Q: The target is a copper-binding protein from Malikia, with this sequence: MPLCVAQWPTAALAHGNRSGDLRLLHPYATPTPGHASTGAVYLVAIDNQGETAERLLAASTPVAERVELHRLQQDGDVMRMQAVPAIAIPPRARLAMRQGSPDGHHLMLAGLRRPLVLGERFPLTLQFERSGAVKVEVWVQQAPAAAGHPQH

The starting minibinder is: MKVIELTASDGSKFKFVLELSEEFDDLPAEAEEKKDGDTTYLPVYLRDKNGNIVLNPLFFEIKKKQ

Here is the predicted structure of the unmutated complex.
């Protein structure tokens, strides 16, 4: 009878991108061209292996003044990118957050303090409603294993 | 909010709606049509006032229907 499994502390580091029932698969950012003032952060996925819904409420990083949560939607011939207050991850679901799809989510870094240079890494803290703060390392790279697109 | 319209070379019309933080509302935005073999991409760019591309272009892939 499994009683007791000690939980990781709420702010535990998630190397291997894990926090309790969440798996944060391969967070990455694309390099910024020139002197761009914004950046984009994606993940291969956020995997909620638990039985309770989860929500990403906010994020922060020392490389930018603030982070916005974005949703992309396609409705016929209309493509919409919208800042949203939260990103929901249903129980037992894997939410993809990749570049290249007209439907999905990503994070925008607003007020970049420095360019995002290919090959660099930076920390990002994700604030989840139930799991609390989860810190990950973001790798600056081109989109992995996806329908790649022109150099920019 | 910004609205960008593009008429592709085949006559198709697309509309891009950007509902971002107000600080981006004054920035120029544009959409392009780019072809690579049988695939058409519709990159959308947001530029600062110096013309630099803001990272995170929206790529919209149009798949050819057989």
């Amino acid at each position: 009878m499994p009683l007791c499994v000690a939980q990781w502390p709420t702010a535990a580091l998630a190397h291997g991108n894990r926090s309790g029932d969440l798996r944060l698969l391969h967070p990455y950012a694309t390099p910024t061209p020139g002197h761009a003032s914004t950046g984009a952060v994606y993940l291969v996925a956020i995997d909620n292996q638990g039985e309770t819904a989860e929500r990403l409420l906010a994020a922060s990083t020392p490389v930018a003044e603030r982070v916005e949560l974005h949703r992309l939607q396609q409705d016929g011939d209309v493509m919409r990118m919208q800042a949203v207050p939260a990103i929901a991850i249903p129980p037992r679901a894997r939410l993809a957050m990749r570049q290249g799809s007209p439907d999905g989510h990503h994070l925008m870094l607003a007020g970049l303090r420095r360019p995002l240079v290919l090959g660099e890494r930076f920390p990002l803290t994700l604030q989840f409603e139930r799991s609390g703060a989860v810190k990950v390392e973001v790798w600056v790279q081109q989109a992995p294993a996806a329908a790649g697109h022109p150099q920019h | 909010m910004k609205v960008i319209e593009l008429t592709a070379s085949d006559g198709s019309k697309f509309k891009f709606v950007l509902e971002l933080s107000e600080e981006f509302d004054d920035l120029p935005a544009e959409a392009e049509e780019k072809k690579d073999g049988d695939t058409t991409y519709l990159p959308v760019y947001l530029r600062d006032k110096n013309g630099n591309i803001v990272l995170n272009p929206l790529f919209f892939e149009i798949k050819k229907k057989q």

A: All structures here, and all verdicts on binding, are computed rather than measured.

Q: The first step is K13R, at a binder strand position that only grazes the target's D77. What's the predicted verdict on binding?

A: No real change. The binder shifts on the target, but arginine also just grazes D77, so the two positive side chains seem interchangeable here. K13 stays.

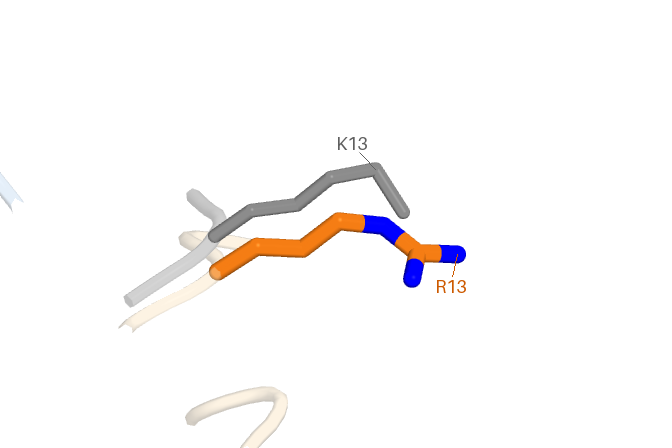
K13R, with the old side chain gray and the new one orange; target residues, blue in close-ups, are too distant to appear here. Throughout, dashed lines are the polar contacts of just the one model drawn; only those that persist from model to model count as bonds in the text.

Q: The binder's loop residue L20 rests against the target's H70 and M81. Which is predicted to bind more tightly, L20S or the best design so far?

A: The best design so far, so leucine stays. Serine hydrogen-bonds to the target's E68 and H70, but those bonds probably cannot repay the lost hydrophobic packing.

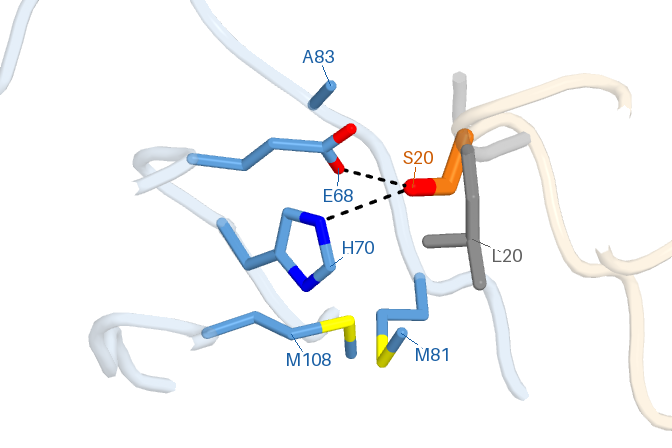
L20S beside the target's E68, H70 and M81.

Q: The binder's E61, on a strand, brushes the target's H149. What happens to predicted binding with E61L?

A: It likely stays put, and the mutation is not kept. Leucine only skims the target's M79, presumably burying too little surface to matter.

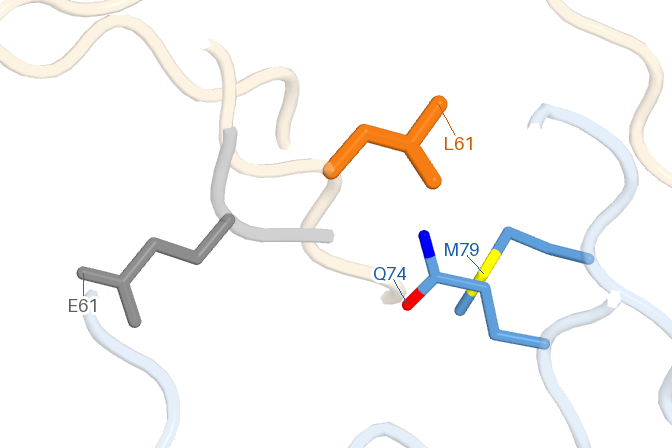
E61L near the target's Q74 and M79, with the old binder overlaid on the new pose.

Q: The binder's strand residue F16 lies against the target's M79. Does F16M push the expected affinity up or down?

A: Neither, it seems, so F16 remains. Methionine hardly reaches M79, but the binder's F14 and L20 pick up the target's D77 and Q82, respectively, which may compensate.

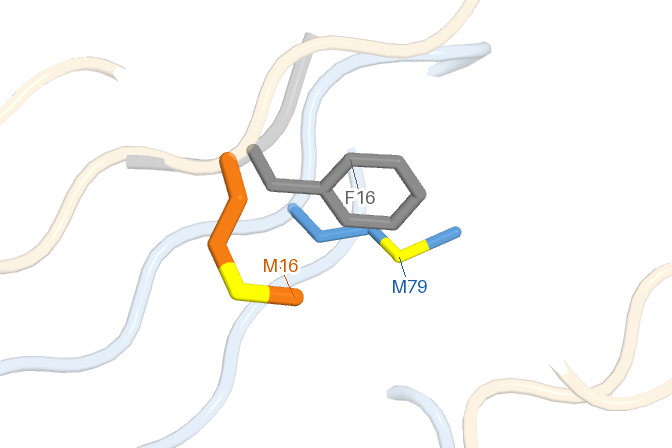
F16M beside the target's M79.

Q: The binder's loop residue N56 makes faint contact with the target's A40. Is N56Y predicted to strengthen or weaken binding?

A: Neither, and N56 is retained. The tyrosine's backbone hydrogen-bonds to the target's T38, and the binder's Y41 meets the target's A145, apparently with little net benefit.

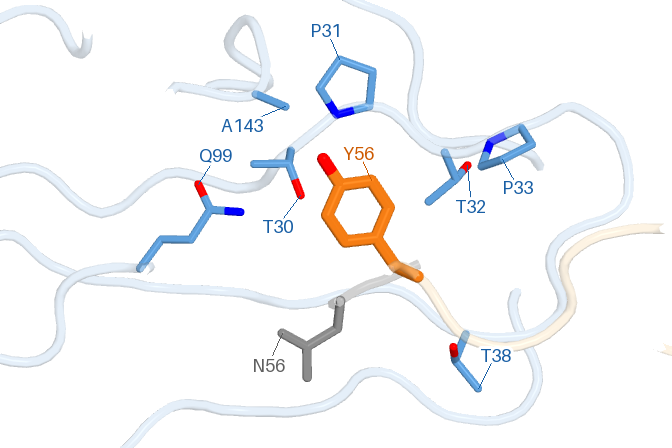
N56Y among the target's T30, T32, P33 and T38.

Q: The binder's strand residue L18 leans on the target's M81. What's the computed verdict on L18Y?

A: Unfavorable: weaker predicted binding, so L18 stays. Tyrosine still contacts M81, while the binder's F14 gains the target's D77 and its K15 loses the target's V78. The larger ring may nudge the strand out of its preferred fit.

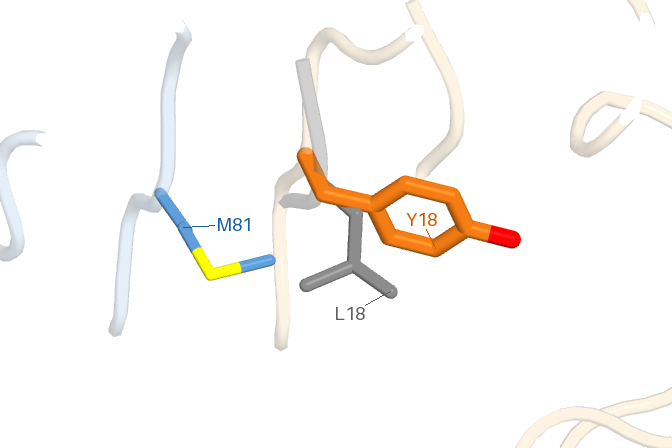
L18Y beside the target's M81.

Q: The binder's V17 pairs its backbone with the target's M79 and M81 and packs against R80. How does V17A compare with the best design so far?

A: It is predicted to bind far more weakly and is dropped. The variant cannot be placed reliably on the target, so its contacts are unknown. Beta-branched valine favors strands much more than alanine does, and may hold this segment in shape for pairing.

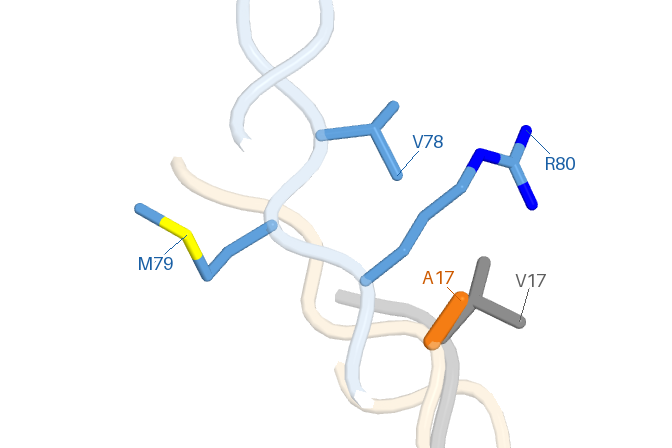
V17A with the target's V78, M79 and R80.

Q: The binder's loop residue L55 hydrogen-bonds through its backbone to the target's T38. What happens to modelled binding with L55S?

A: It likely goes up, making this the best design so far. Serine only brushes the target's P33 and T38, but the binder repositions. Its L20 gains the target's Q82, its F24 gains E68, and its E23 bonds to the backbone of G111, while its I53 and F60 lose the target's P33 and M79. The smaller side chain may let the whole interface settle differently.

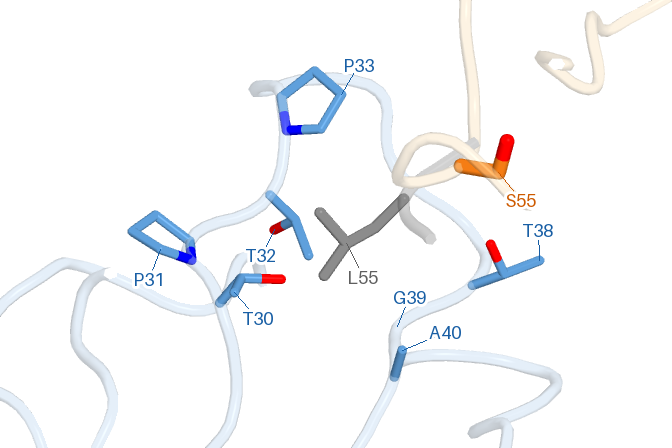
L55S among the target's T30, P33, T38 and A40.

Q: The binder's loop residue E23 now has that bond to G111 and a salt bridge to the target's R66, but sits near the target's like-charged E65. Does E23V push predicted affinity up or down?

A: Down, sharply, so E23 stays. Valine merely grazes the target's A110, and the binder's V54 and F59 lose packing, despite gains elsewhere. The salt bridge probably outweighs any repulsion from E65.

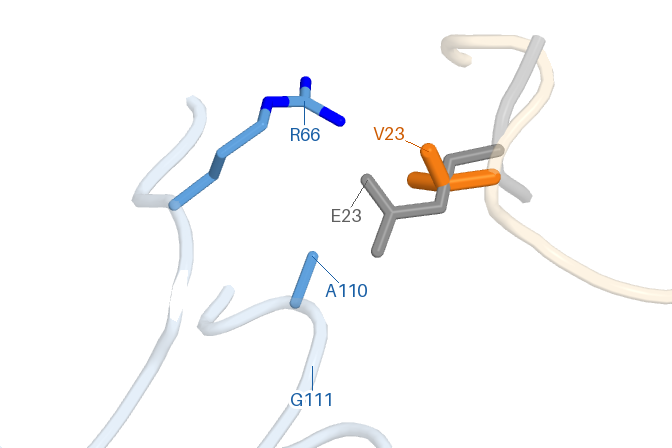
E23V near the target's R66, A110 and G111.

Q: The binder's loop residue V54 sits against the target's H35 and A36 and pairs its backbone with S37 and T38. Is V54E predicted to strengthen or weaken binding?

A: To weaken it greatly, so V54 is kept. Glutamate still meets A36 and hydrogen-bonds to S37, but the backbone pairing disappears. Valine likely helps hold the loop in the shape that pairing needs.

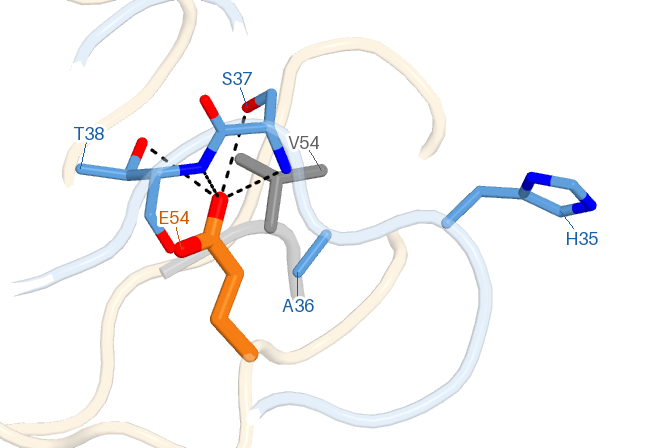
V54E alongside the target's H35, A36, S37 and T38.

Q: The binder's K15 pairs its backbone with the target's D77 and M79 and touches V78. What's the predicted verdict on K15I?

A: Favorable: stronger predicted binding, and K15I joins L55S. Isoleucine keeps the backbone bonds without the V78 contact. The binder's F14, I53 and S55 gain packing against the target's M79, P33 and T38, though the contacts with Q82, G111 and E68 gained with L55S lapse. A beta-branched residue plausibly steadies the paired strand.

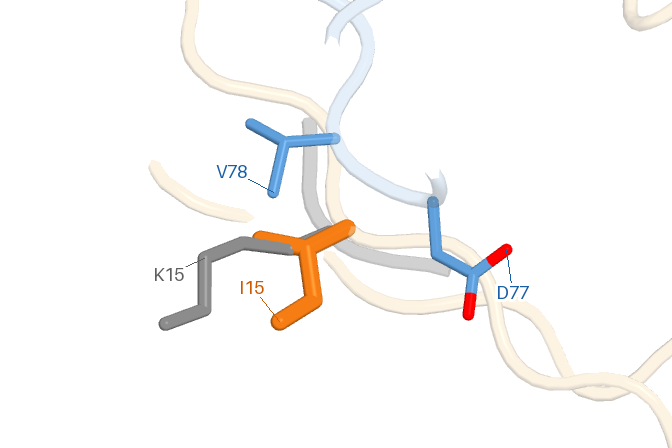
K15I beside the target's D77 and V78.

Q: The binder's K65, in its tail, has no lasting contact with the target. Which is expected to bind more tightly, K65L or the best design so far?

A: The best design so far, which stands. Leucine finds no steady partner either, and the binder's I53 and F60 lose the target's P33 and R80. Nothing at position 65 itself explains the result.

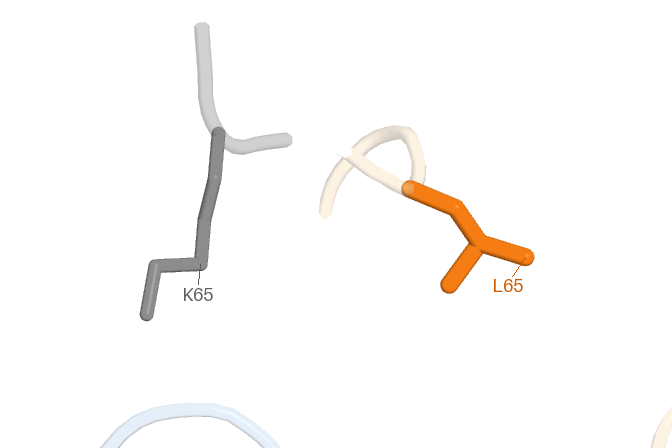
K65L, with the old binder overlaid on the new pose and no target residue near enough to draw.

Q: The binder's loop residue K63 forms a salt bridge with the target's D103, lies along Q74 and P102, and bonds to Q74 through its backbone. What happens to computed binding with K63Q?

A: It likely falls a long way, so lysine stays. Glutamine keeps only a glancing contact with Q74, and several packing contacts vanish elsewhere. It probably lacks both the charge and the reach this site favors.

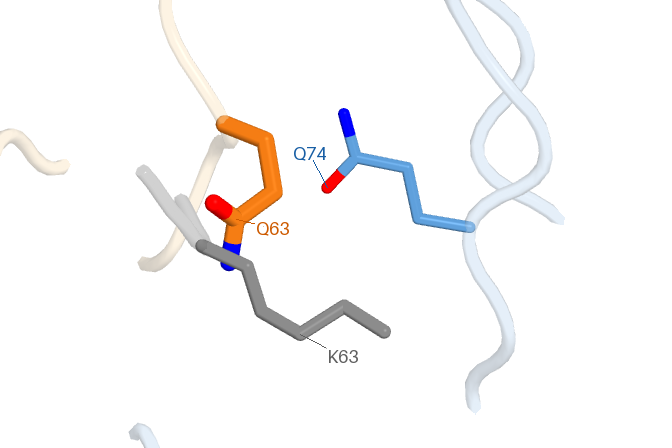
K63Q near the target's Q74, with the old binder overlaid on the new pose.

Q: The binder's loop residue F24 covers the target's T38, M108 and A110. Does F24D move the expected affinity up or down?

A: Far down, and F24 remains. Aspartate makes no stable contact, and the binder's S21 loses its bond to the target's R66. A short, charged side chain seems a poor substitute for a ring on this largely nonpolar patch.

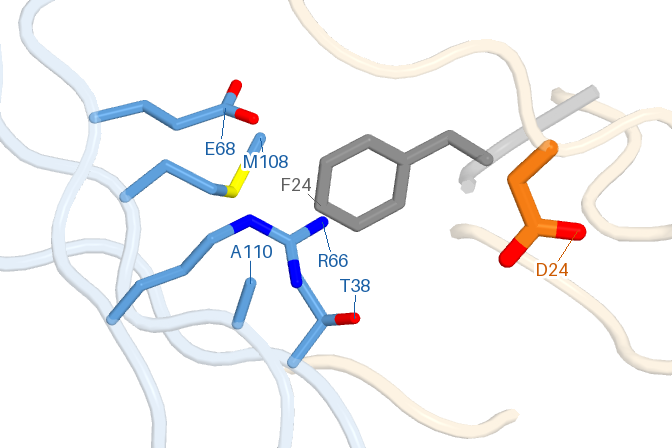
F24D with the target's T38, R66, M108 and A110.

Q: The binder's loop residue S21 hydrogen-bonds to the target's R66 and E68. Is S21V predicted to strengthen or weaken binding?

A: To weaken it severely, so serine stays. No trustworthy placement emerges, leaving the new contacts unknown. Valine has no hydroxyl to bond with those charged residues, which is a likely cause.

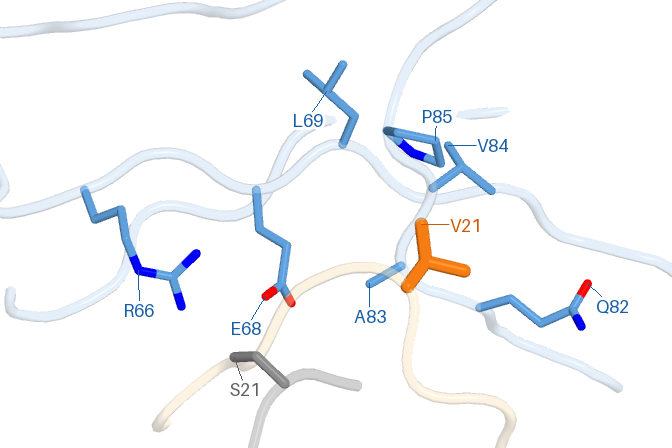
S21V overlaid on the earlier design's pose, near the target's R66, E68 and A83.

Q: The binder's I15 pairs its backbone with the target's D77 and M79. What's the computed verdict on I15F?

A: Unfavorable: much weaker predicted binding, so I15 is retained. Phenylalanine keeps the pairing and adds packing against D77, while the binder's I62 loses the target's M79. These contacts hardly explain so large a drop. Since isoleucine beats both lysine and phenylalanine, compact branching may matter more than hydrophobicity alone.

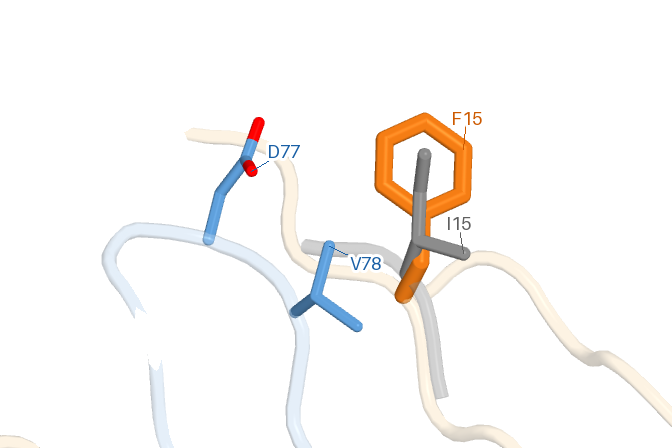
I15F beside the target's D77 and V78.

Q: The binder's strand residue F59 rests on the target's Q99. Which is predicted to bind more tightly, F59M or the best design so far?

A: The F59M variant, which is carried forward. Methionine contacts the target's Q99 and G100, perhaps because a flexible chain follows this loop better than a rigid ring. The binder's L20 regains the target's Q82 and its K63 bonds to the backbone of Q74, though its N52 and I62 lose packing.

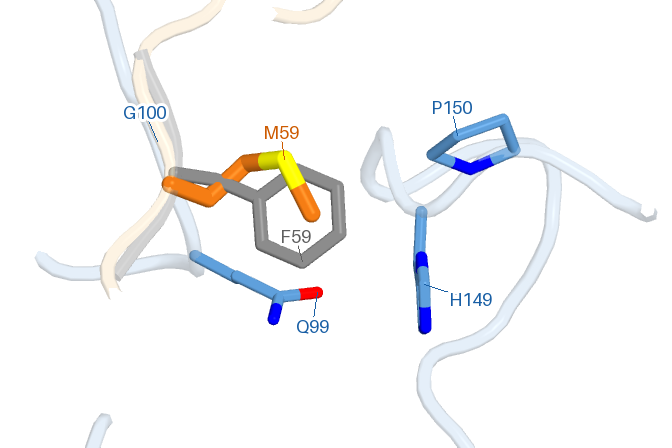
F59M with the target's Q99, G100, H149 and P150.

Q: The binder's K63 now has that extra bond, alongside its contacts with the target's Q74, P102 and D103. What happens to predicted binding with K63N?

A: It likely drops steeply, so K63 stays. Asparagine holds no steady contact with the target. As with glutamine, a shorter, neutral side chain apparently cannot replace lysine's salt bridge and packing.

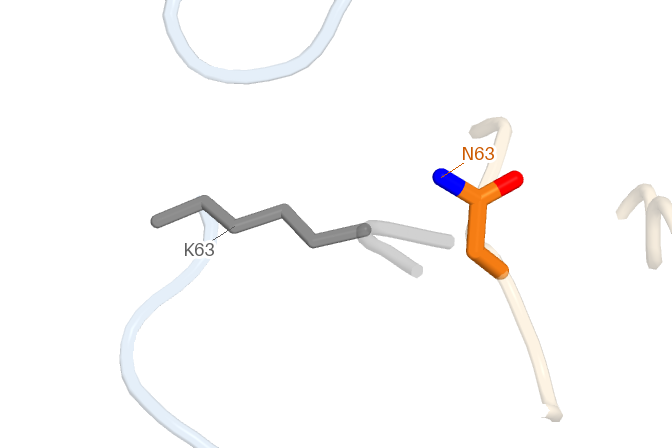
K63N, with the old binder overlaid on the new pose and no target residue near enough to draw.

Q: Which design comes out best overall?

A: The one carrying K15I, L55S and F59M. It is predicted to bind far better than the starting design, with a confidently modelled interface.

Its sequence is: MKVIELTASDGSKFIFVLELSEEFDDLPAEAEEKKDGDTTYLPVYLRDKNGNIVSNPLMFEIKKKQ

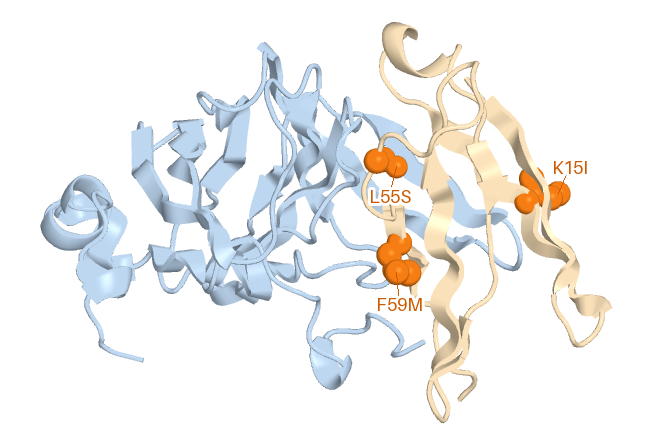
The final complex, with the target pale blue, the binder pale orange and the side chains that differ from the start as orange spheres.

Q: What does this target want from a binder?

A: The predictions favor a binder strand whose positions 15, 17 and 19 pair with the target's backbone from D77 to A83, with beta-branched residues at 15 and 17. Valine at binder position 54 supports a second pairing, with the target's S37 and T38.

They also favor hydrophobic cover, with the binder's L20 over the target's H70 and M81, and its F24 over M108 and A110. The target's charges call for specific partners: serine at 21 for R66 and E68, glutamate at 23 for R66, and lysine at 63 for D103. A small serine at 55 and a flexible methionine at 59 fare better than the bulkier originals.

The computed results argue against tyrosine at 18, phenylalanine at 15, alanine at 17, polar or charged replacements at 20, 24 and 54, and removing the hydroxyl at 21 or the charges at 23 and 63. Even the binder's K65, with no steady target contact, fares better as lysine than as leucine.